Designing a nanobody against thioesterase PikA5

Target, thioesterase PikA5 from Actinomycetes: MKWFRCPDPRPWASMRLFCLPHAGGSAVFYRTWAKEISPAVEVHAVQYPGRADRMTEPLIGDGHQLARLIAGAMAPLLDRPAALFGHSMGAVLGYEVARLLQERGHPPVHLFASGTRAPHDRGDERVSDRDDDGLVEAMAKLGGTDAEVLQDAELRELVLPYVRNDFKLVEDYAHRAAPRLTVPVTAVIGDADAHVSREQAARWAEVTDGRFALKVLPGDHFYLVPQQSEVIGEVLRTLEVPAR

Starting nanobody, numbered sequentially along its chain: AVQLQASGGGFVQPGGSLRLSCAASGFTGEPKAMGWFRQAPGKEREFVSAILLRSGSTYYADSVKGRFTISRDNSKNTVYLQMNSLRAEDTATYYCAAQTEPSVQYLKEYGYDYWGQGTQVTVSS

Modelled complex:
Amino acid sequence: MKWFRCPDPRPWASMRLFCLPHAGGSAVFYRTWAKEISPAVEVHAVQYPGRADRMTEPLIGDGHQLARLIAGAMAPLLDRPAALFGHSMGAVLGYEVARLLQERGHPPVHLFASGTRAPHDRGDERVSDRDDDGLVEAMAKLGGTDAEVLQDAELRELVLPYVRNDFKLVEDYAHRAAPRLTVPVTAVIGDADAHVSREQAARWAEVTDGRFALKVLPGDHFYLVPQQSEVIGEVLRTLEVPAR
Amino acid sequence: AVQLQASGGGFVQPGGSLRLSCAASGFTGEPKAMGWFRQAPGKEREFVSAILLRSGSTYYADSVKGRFTISRDNSKNTVYLQMNSLRAEDTATYYCAAQTEPSVQYLKEYGYDYWGQGTQVTVSS
Repeated sequence: MKWFRCPDPRPWASMRLFCLPHAGGSAVFYRTWAKEISPAVEVHAVQYPGRADRMTEPLIGDGHQLARLIAGAMAPLLDRPAALFGHSMGAVLGYEVARLLQERGHPPVHLFASGTRAPHDRGDERVSDRDDDGLVEAMAKLGGTDAEVLQDAELRELVLPYVRNDFKLVEDYAHRAAPRLTVPVTAVIGDADAHVSREQAARWAEVTDGRFALKVLPGDHFYLVPQQSEVIGEVLRTLEVPAR
Repeated sequence: AVQLQASGGGFVQPGGSLRLSCAASGFTGEPKAMGWFRQAPGKEREFVSAILLRSGSTYYADSVKGRFTISRDNSKNTVYLQMNSLRAEDTATYYCAAQTEPSVQYLKEYGYDYWGQGTQVTVSS
């Protein structure tokens, strides 16, 4: 499917987990999740336009538009319960996707919001306004990207346009208070993430009328890489799916 | 069918040298990056080296810098790992891997779509 990558198809899985990558990320970030997670769950990682095998497609810089397109593409895959896991930019997009699915009568069973502040409580930092070197420096400070690799001119030209687009998308995002989400939300953060505090992550409780939980794991903004098994365990326990 | 054929392993004394080869076939187009990983018994698989096939840029784990050199042939279908000054700690099964969709975030760990069978390297006196 154009919008989703399913690394390990599981036709008999009772549930689907839709994973939304961070700014500058791609569906491959979740490839190892598909192999590790319980057989009861089929992982579908979102592939945003303008990167990787979608490089020739126009970038989408409007978060509400991107969420609408993702929600629309999910329609044929809602024949069974769906949960959303979004990291950073992907958490904000996942929130908007959850609201759209709810309005359409197909709310996801849970939203997992990883590594970022609540949608109504965004900061005012403008990383997307920096020059290329500044953008690379910001990427390196976030983690998840090896600074040595970002010195390669070929890779810079390949990635910086969509990285800049994605930062701008999040920075321009404007929260709309209605309609209220009723989907349960679990916020997950790293204890050393300089970009979101425990107090800021707790504010995700304010954007849903459903249940809320906050989980804190060791690590920085990309805590979910070294803590992958722990995060998957939290997801499975929350969804009441037996661990692998 | 995509295939990565790793070869060149063997037994060598500490301080010795080996050259590994990985031949790629069956790709639609060229892979974008190729790399070497290794796994010792009871340990997790770890990154050794990678090369970007268009630019020729190379990357190494800290534990092998200065001792190992990754290179490619003119056709960009085969990569080599020249391993010098081998140590007992280098004993492992060495796996070749290829990445068809580049991701700068994963060049050293994740994002490799295809894996070879592996070739054994044993460094022992």

All structures and binding outcomes described here are computed predictions, not measurements.

1. Q: Can you tell whether S103F/V104M, in the binder's CDR3 loop, damages the interface with the target? A: No, predicted binding stays about the same. Both replacements add hydrophobic bulk, but neither the starting design nor the mutant can be placed reliably on the target, so there are no contacts to compare. The starting design remains the parent sequence, the one on which mutants are built.

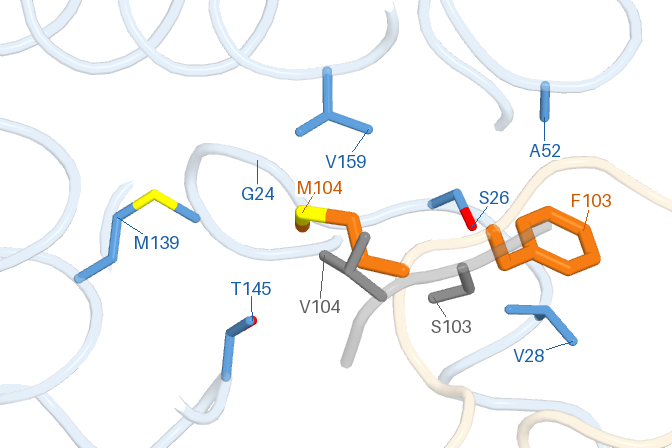
S103F/V104M with target residues including V28, M139 and V159, showing old side chains in gray, new ones in orange and the target's residues in blue. The close-ups each come from a single predicted structure, whose polar contacts are dashed; the text follows the consensus of the predictions, so the two can differ.

2. Q: How does the CDR3 mutant G111D bind compared with the parent sequence? A: It is predicted to bind more weakly. Aspartate adds a negative charge and restricts a backbone that glycine leaves flexible, but with no dependable placement for either design, the cause is unclear. G111 stays.

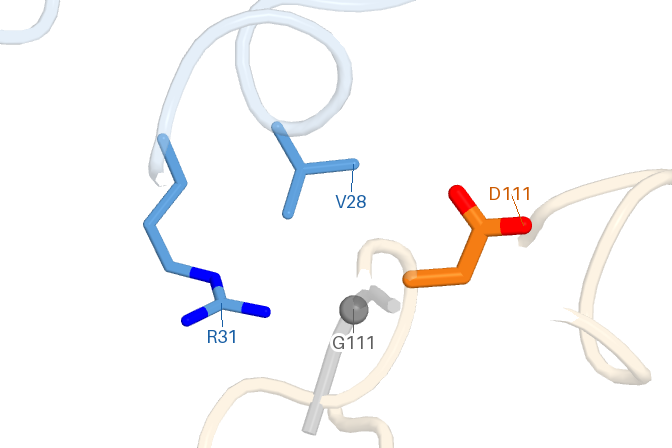
The binder's G111D replacement with target V28 and R31.

3. Q: Would the binder bind better or worse after Q105E, in CDR3? A: Far better, according to the prediction. Exchanging a neutral amide for a similarly sized carboxylate gives the nanobody a well-defined position on the target. Yet E105 only grazes target V28, so its direct contacts do not explain the size of the gain. This mutant becomes the parent sequence.

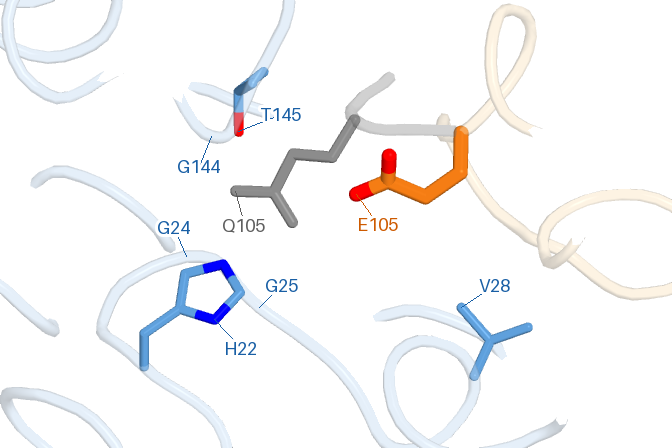
Q105E with target residues including H22, V28 and T145.

4. Q: Does E105Q/K108L, in CDR3, damage the interface? A: Yes, predicted binding suffers greatly. In the parent sequence, E105 brushes target V28 and K108 brushes target G144, whereas the mutant has no reliable placement. Both replacements remove a charge. Undoing the helpful Q105E may be enough to account for the loss, so the leucine cannot be judged separately. Neither is kept.

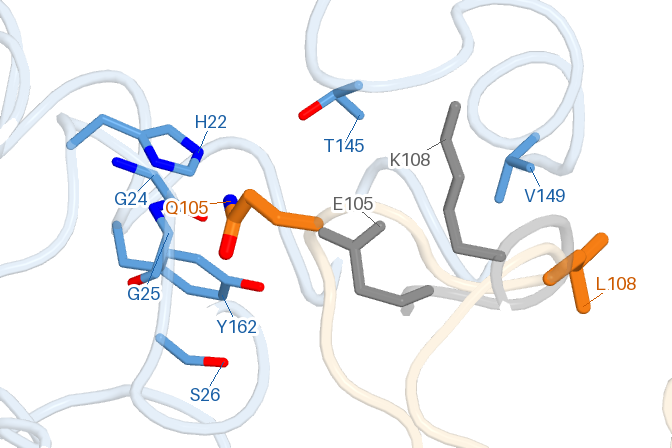
E105Q/K108L laid onto the pose of the parent sequence, with target residues including H22, T145 and V149.

5. Q: How does the CDR3 mutant K108Y compare with the parent sequence? A: Its computed binding is far weaker. Although the lysine makes only glancing contact with target G144, a tyrosine here leaves the binder without a settled position, even with E105 present. The lysine's charge or flexibility may matter, but that faint contact cannot tell us which. K108 stays.

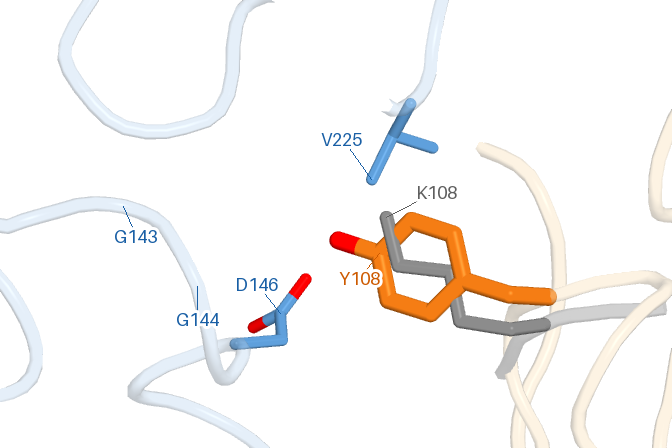
K108Y with target G143, G144, D146 and V225.

6. Q: Would binding be better or worse after Y106Q/Y110F, in CDR3? A: Far worse, as modelled. In the parent sequence, Y106 rests against target V149 and L155, while Y110 lies against target V28 and F29 and forms a backbone hydrogen bond with target R31. The mutant no longer docks in a trustworthy way. Polar glutamine is plausibly a poor partner for valine and leucine, though this pair alone cannot assign the blame. The parent sequence is unchanged.

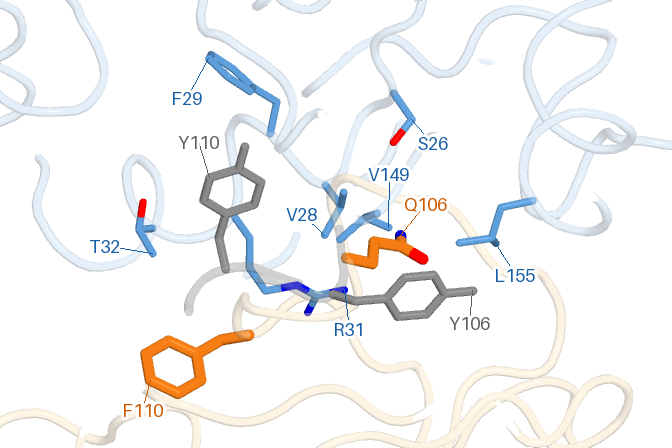
Y106Q/Y110F with target residues including V28, F29, V149 and L155.

7. Q: Can you tell whether Y110F on its own damages the interface? A: Yes, binding is expected to suffer. Without its hydroxyl, the ring keeps its contact with target F29 but trades target V28 for V225, while the backbone hydrogen bond to target R31 survives. The shifted packing may be less favorable in this parent sequence. The loss is smaller than with Y106Q/Y110F, suggesting that the glutamine adds harm there. The mutant is set aside.

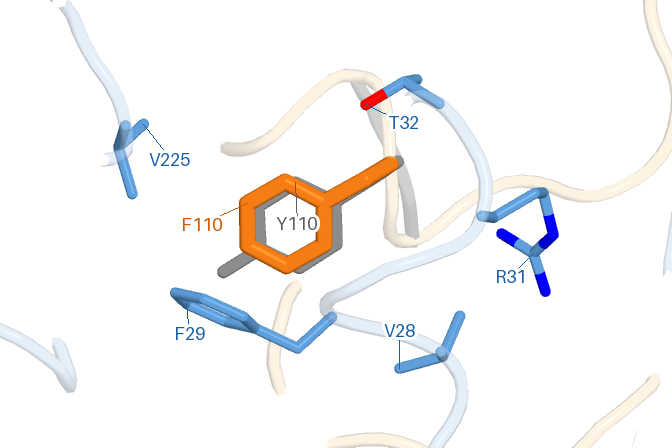
Y110F with target V28, F29, R31, T32 and V225.

8. Q: How does the CDR3 mutant Y106I bind relative to the parent sequence? A: It is predicted to bind more tightly. Isoleucine meets the same target residues as tyrosine, V149 and L155, and its compact aliphatic shape may suit this hydrophobic patch better. The binder's CDR2 also adjusts: S55 gains a hydrogen bond to target E154, and Y59 leaves target V149 to lie against target D152 and hydrogen bond with it. Y106I joins Q105E in the parent sequence.

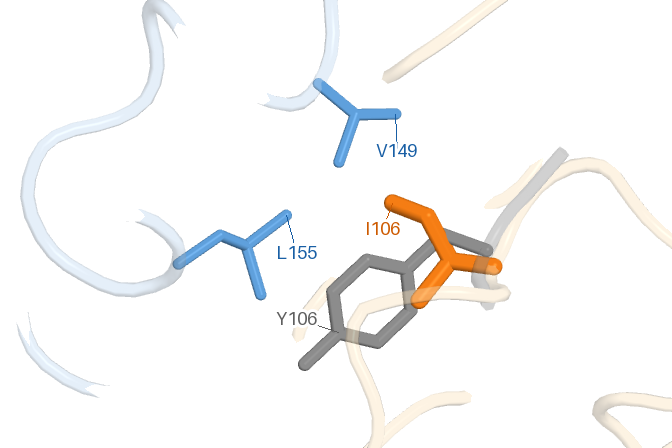
Y106I with target V149 and L155.

9. Q: Would the binder fare better or worse with P102V/G111A, in CDR3? A: Much worse, the prediction says. Position 102 still leans on target L158, and position 111 still skims target V28 and R31. The losses lie elsewhere in the loop: binder E101 gives up its hydrogen bond to target Q47, binder V104 leaves target L155, and binder E109 leaves target T32. Replacing a rigid proline and a flexible glycine may alter the shape of the whole loop. Neither replacement is kept.

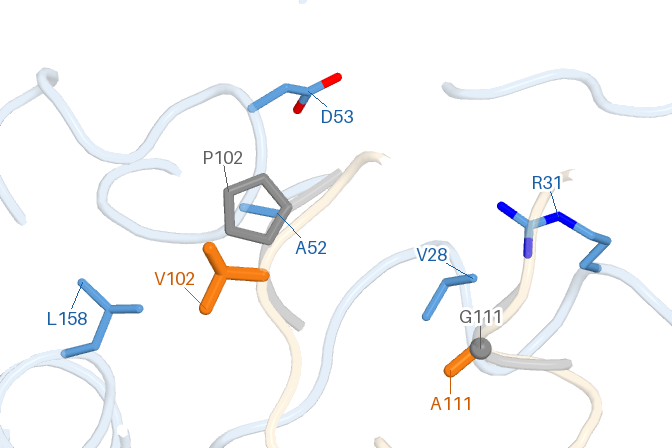
P102V/G111A with target V28, R31, A52, D53 and L158.

10. Q: Does P102V alone harm the interface? A: Yes, computed binding weakens. Valine keeps target L158 and reaches target M55, and binder V104 gains target T145 and V149. However, binder E101, I106 and E109 lose their respective contacts with target Q47, L155 and T32. Proline may therefore be valuable for holding its neighbors in place. The steeper fall with P102V/G111A suggests that the alanine carries an additional cost. P102 stays.

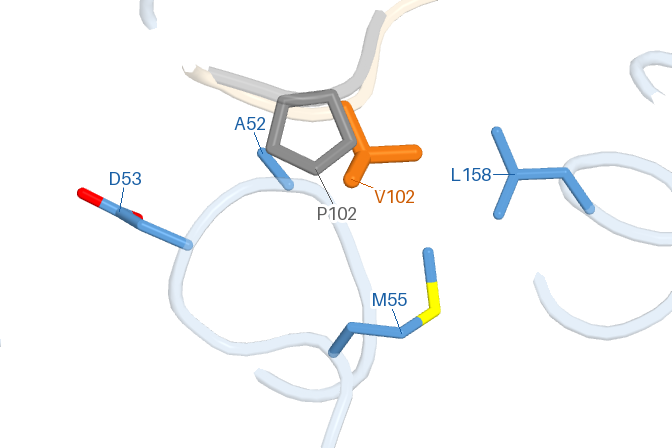
P102V with target A52, D53, M55 and L158.

11. Q: How does L52Y/G111A, spanning CDR2 and CDR3, compare with the parent sequence? A: It is modelled as binding far more weakly. Binder L52 sits against target L155, and the larger tyrosine also reaches target V149. Binder V104 picks up target T145 and L150, but binder Y59 moves from target D152 to V149, and the hydrogen bonds from binder S55 and Y59 to target E154 and D152 disappear. Alanine, like glycine, only skims target V28 and R31. The ring may displace CDR2, although G111A could share the blame. The mutant is dropped.

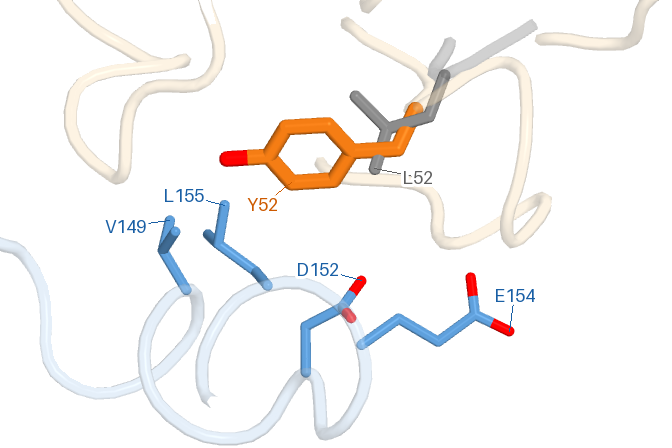
The binder's L52Y replacement with target V149, D152, E154 and L155.

12. Q: Would binding be better or worse after Y59H/Y110F, in CDR2 and CDR3? A: Better, by prediction. Histidine preserves the tyrosine's packing against target E148 and D152 and its hydrogen bond to D152, and adds a hydrogen bond to E148. F110 retains the contacts of Y110 with target V28, F29 and R31. Binder K65, in the framework, gains a salt bridge to target E148, and binder L52 meets target E154, while binder E101 loses target Q47 and A52 and binder I106 loses target V149. A small polar ring plausibly suits the acidic patch, but neither replacement is tested alone in this parent sequence, so the credit stays with the pair. Both are carried forward.

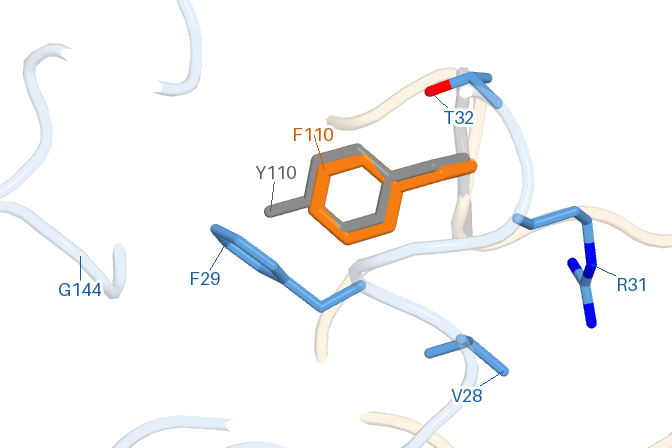
Y110F with target V28, F29, R31, T32 and G144.

13. Q: Can you tell whether H59Y/K108Y, in CDR2 and CDR3, damages the interface? A: Yes, binding is predicted to suffer. Tyrosine at binder position 59 keeps the hydrogen bond to target D152 but loses the one to target E148. Binder K108, which now forms a salt bridge with target D146, gives way to a ring resting on target V225. Binder Y59 and I106 both gain contact with target V149, yet the added packing apparently cannot repay the lost polar interactions. H59 and K108 stay.

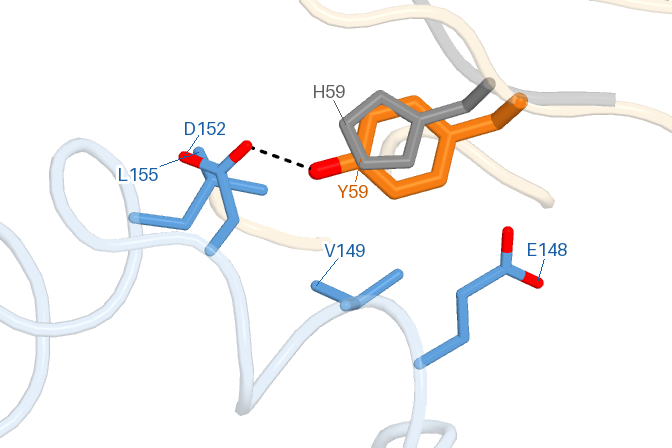
H59Y with target E148, V149, D152 and L155.

14. Q: How does the CDR3 mutant P102R/V104M bind compared with the parent sequence? A: It is expected to bind more weakly. Binder P102 touches target A52 and L158, whereas arginine keeps only L158. Binder V104 nestles among target V149, L155, L158 and V159, whereas the longer methionine keeps only V159 and extends to target M139. A looser loop, a poorer hydrophobic fit or both could be responsible. Neither replacement is kept.

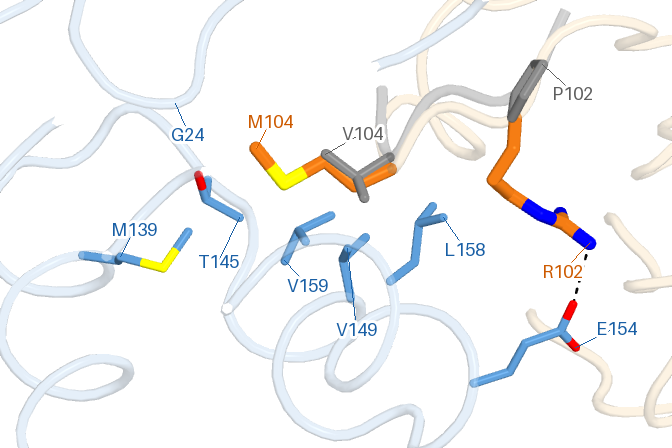
P102R/V104M with target residues including M139, V149, L158 and V159.

The best design overall carries Y59H/Q105E/Y106I/Y110F. It has a confidently modelled interface and is predicted to bind far better than the starting nanobody.

Final sequence: AVQLQASGGGFVQPGGSLRLSCAASGFTGEPKAMGWFRQAPGKEREFVSAILLRSGSTHYADSVKGRFTISRDNSKNTVYLQMNSLRAEDTATYYCAAQTEPSVEILKEFGYDYWGQGTQVTVSS

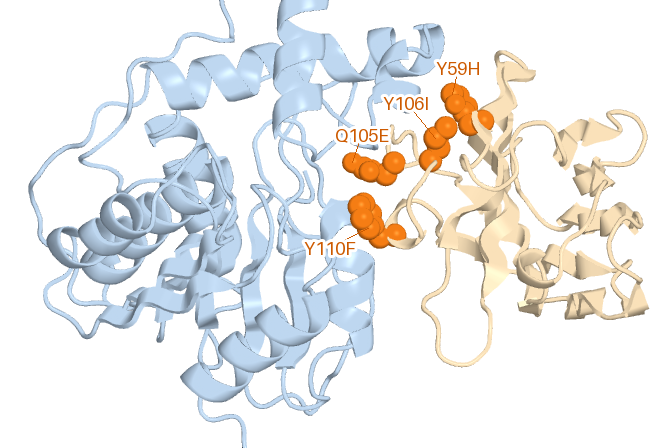
The whole final complex, with the target in pale blue, the binder in pale orange and the side chains that differ from the start as orange spheres.

Against this target, the predictions favor compact hydrophobic side chains on the helical patch formed by target V149, L155, L158 and V159. The binder supplies these through L52, P102, V104, I106 and L107. They also favor an aromatic ring at binder position 110 against target V28 and F29, supported by backbone hydrogen bonds from binder F110 and Y112 to target R31. Whether phenylalanine improves on tyrosine in the final setting remains unresolved.

For the target's acidic residues, the predictions favor hydrogen bond donors and positive charges. Binder S55 pairs with target E154, binder S57 and H59 with target D152, binder H59 and K65 with target E148, and binder K108 with target D146. Glutamate at binder position 105 brings a large predicted gain, even though its contacts do not reveal why.

The predictions argue against tyrosine at binder position 108 and against replacing P102 or G111, which may shape CDR3. Y106Q, L52Y and V104M also look unfavorable, though each appears only alongside another replacement. Extra hydrophobic contact does not improve predicted binding in the mutants that give up hydrogen bonds or salt bridges without forming new ones.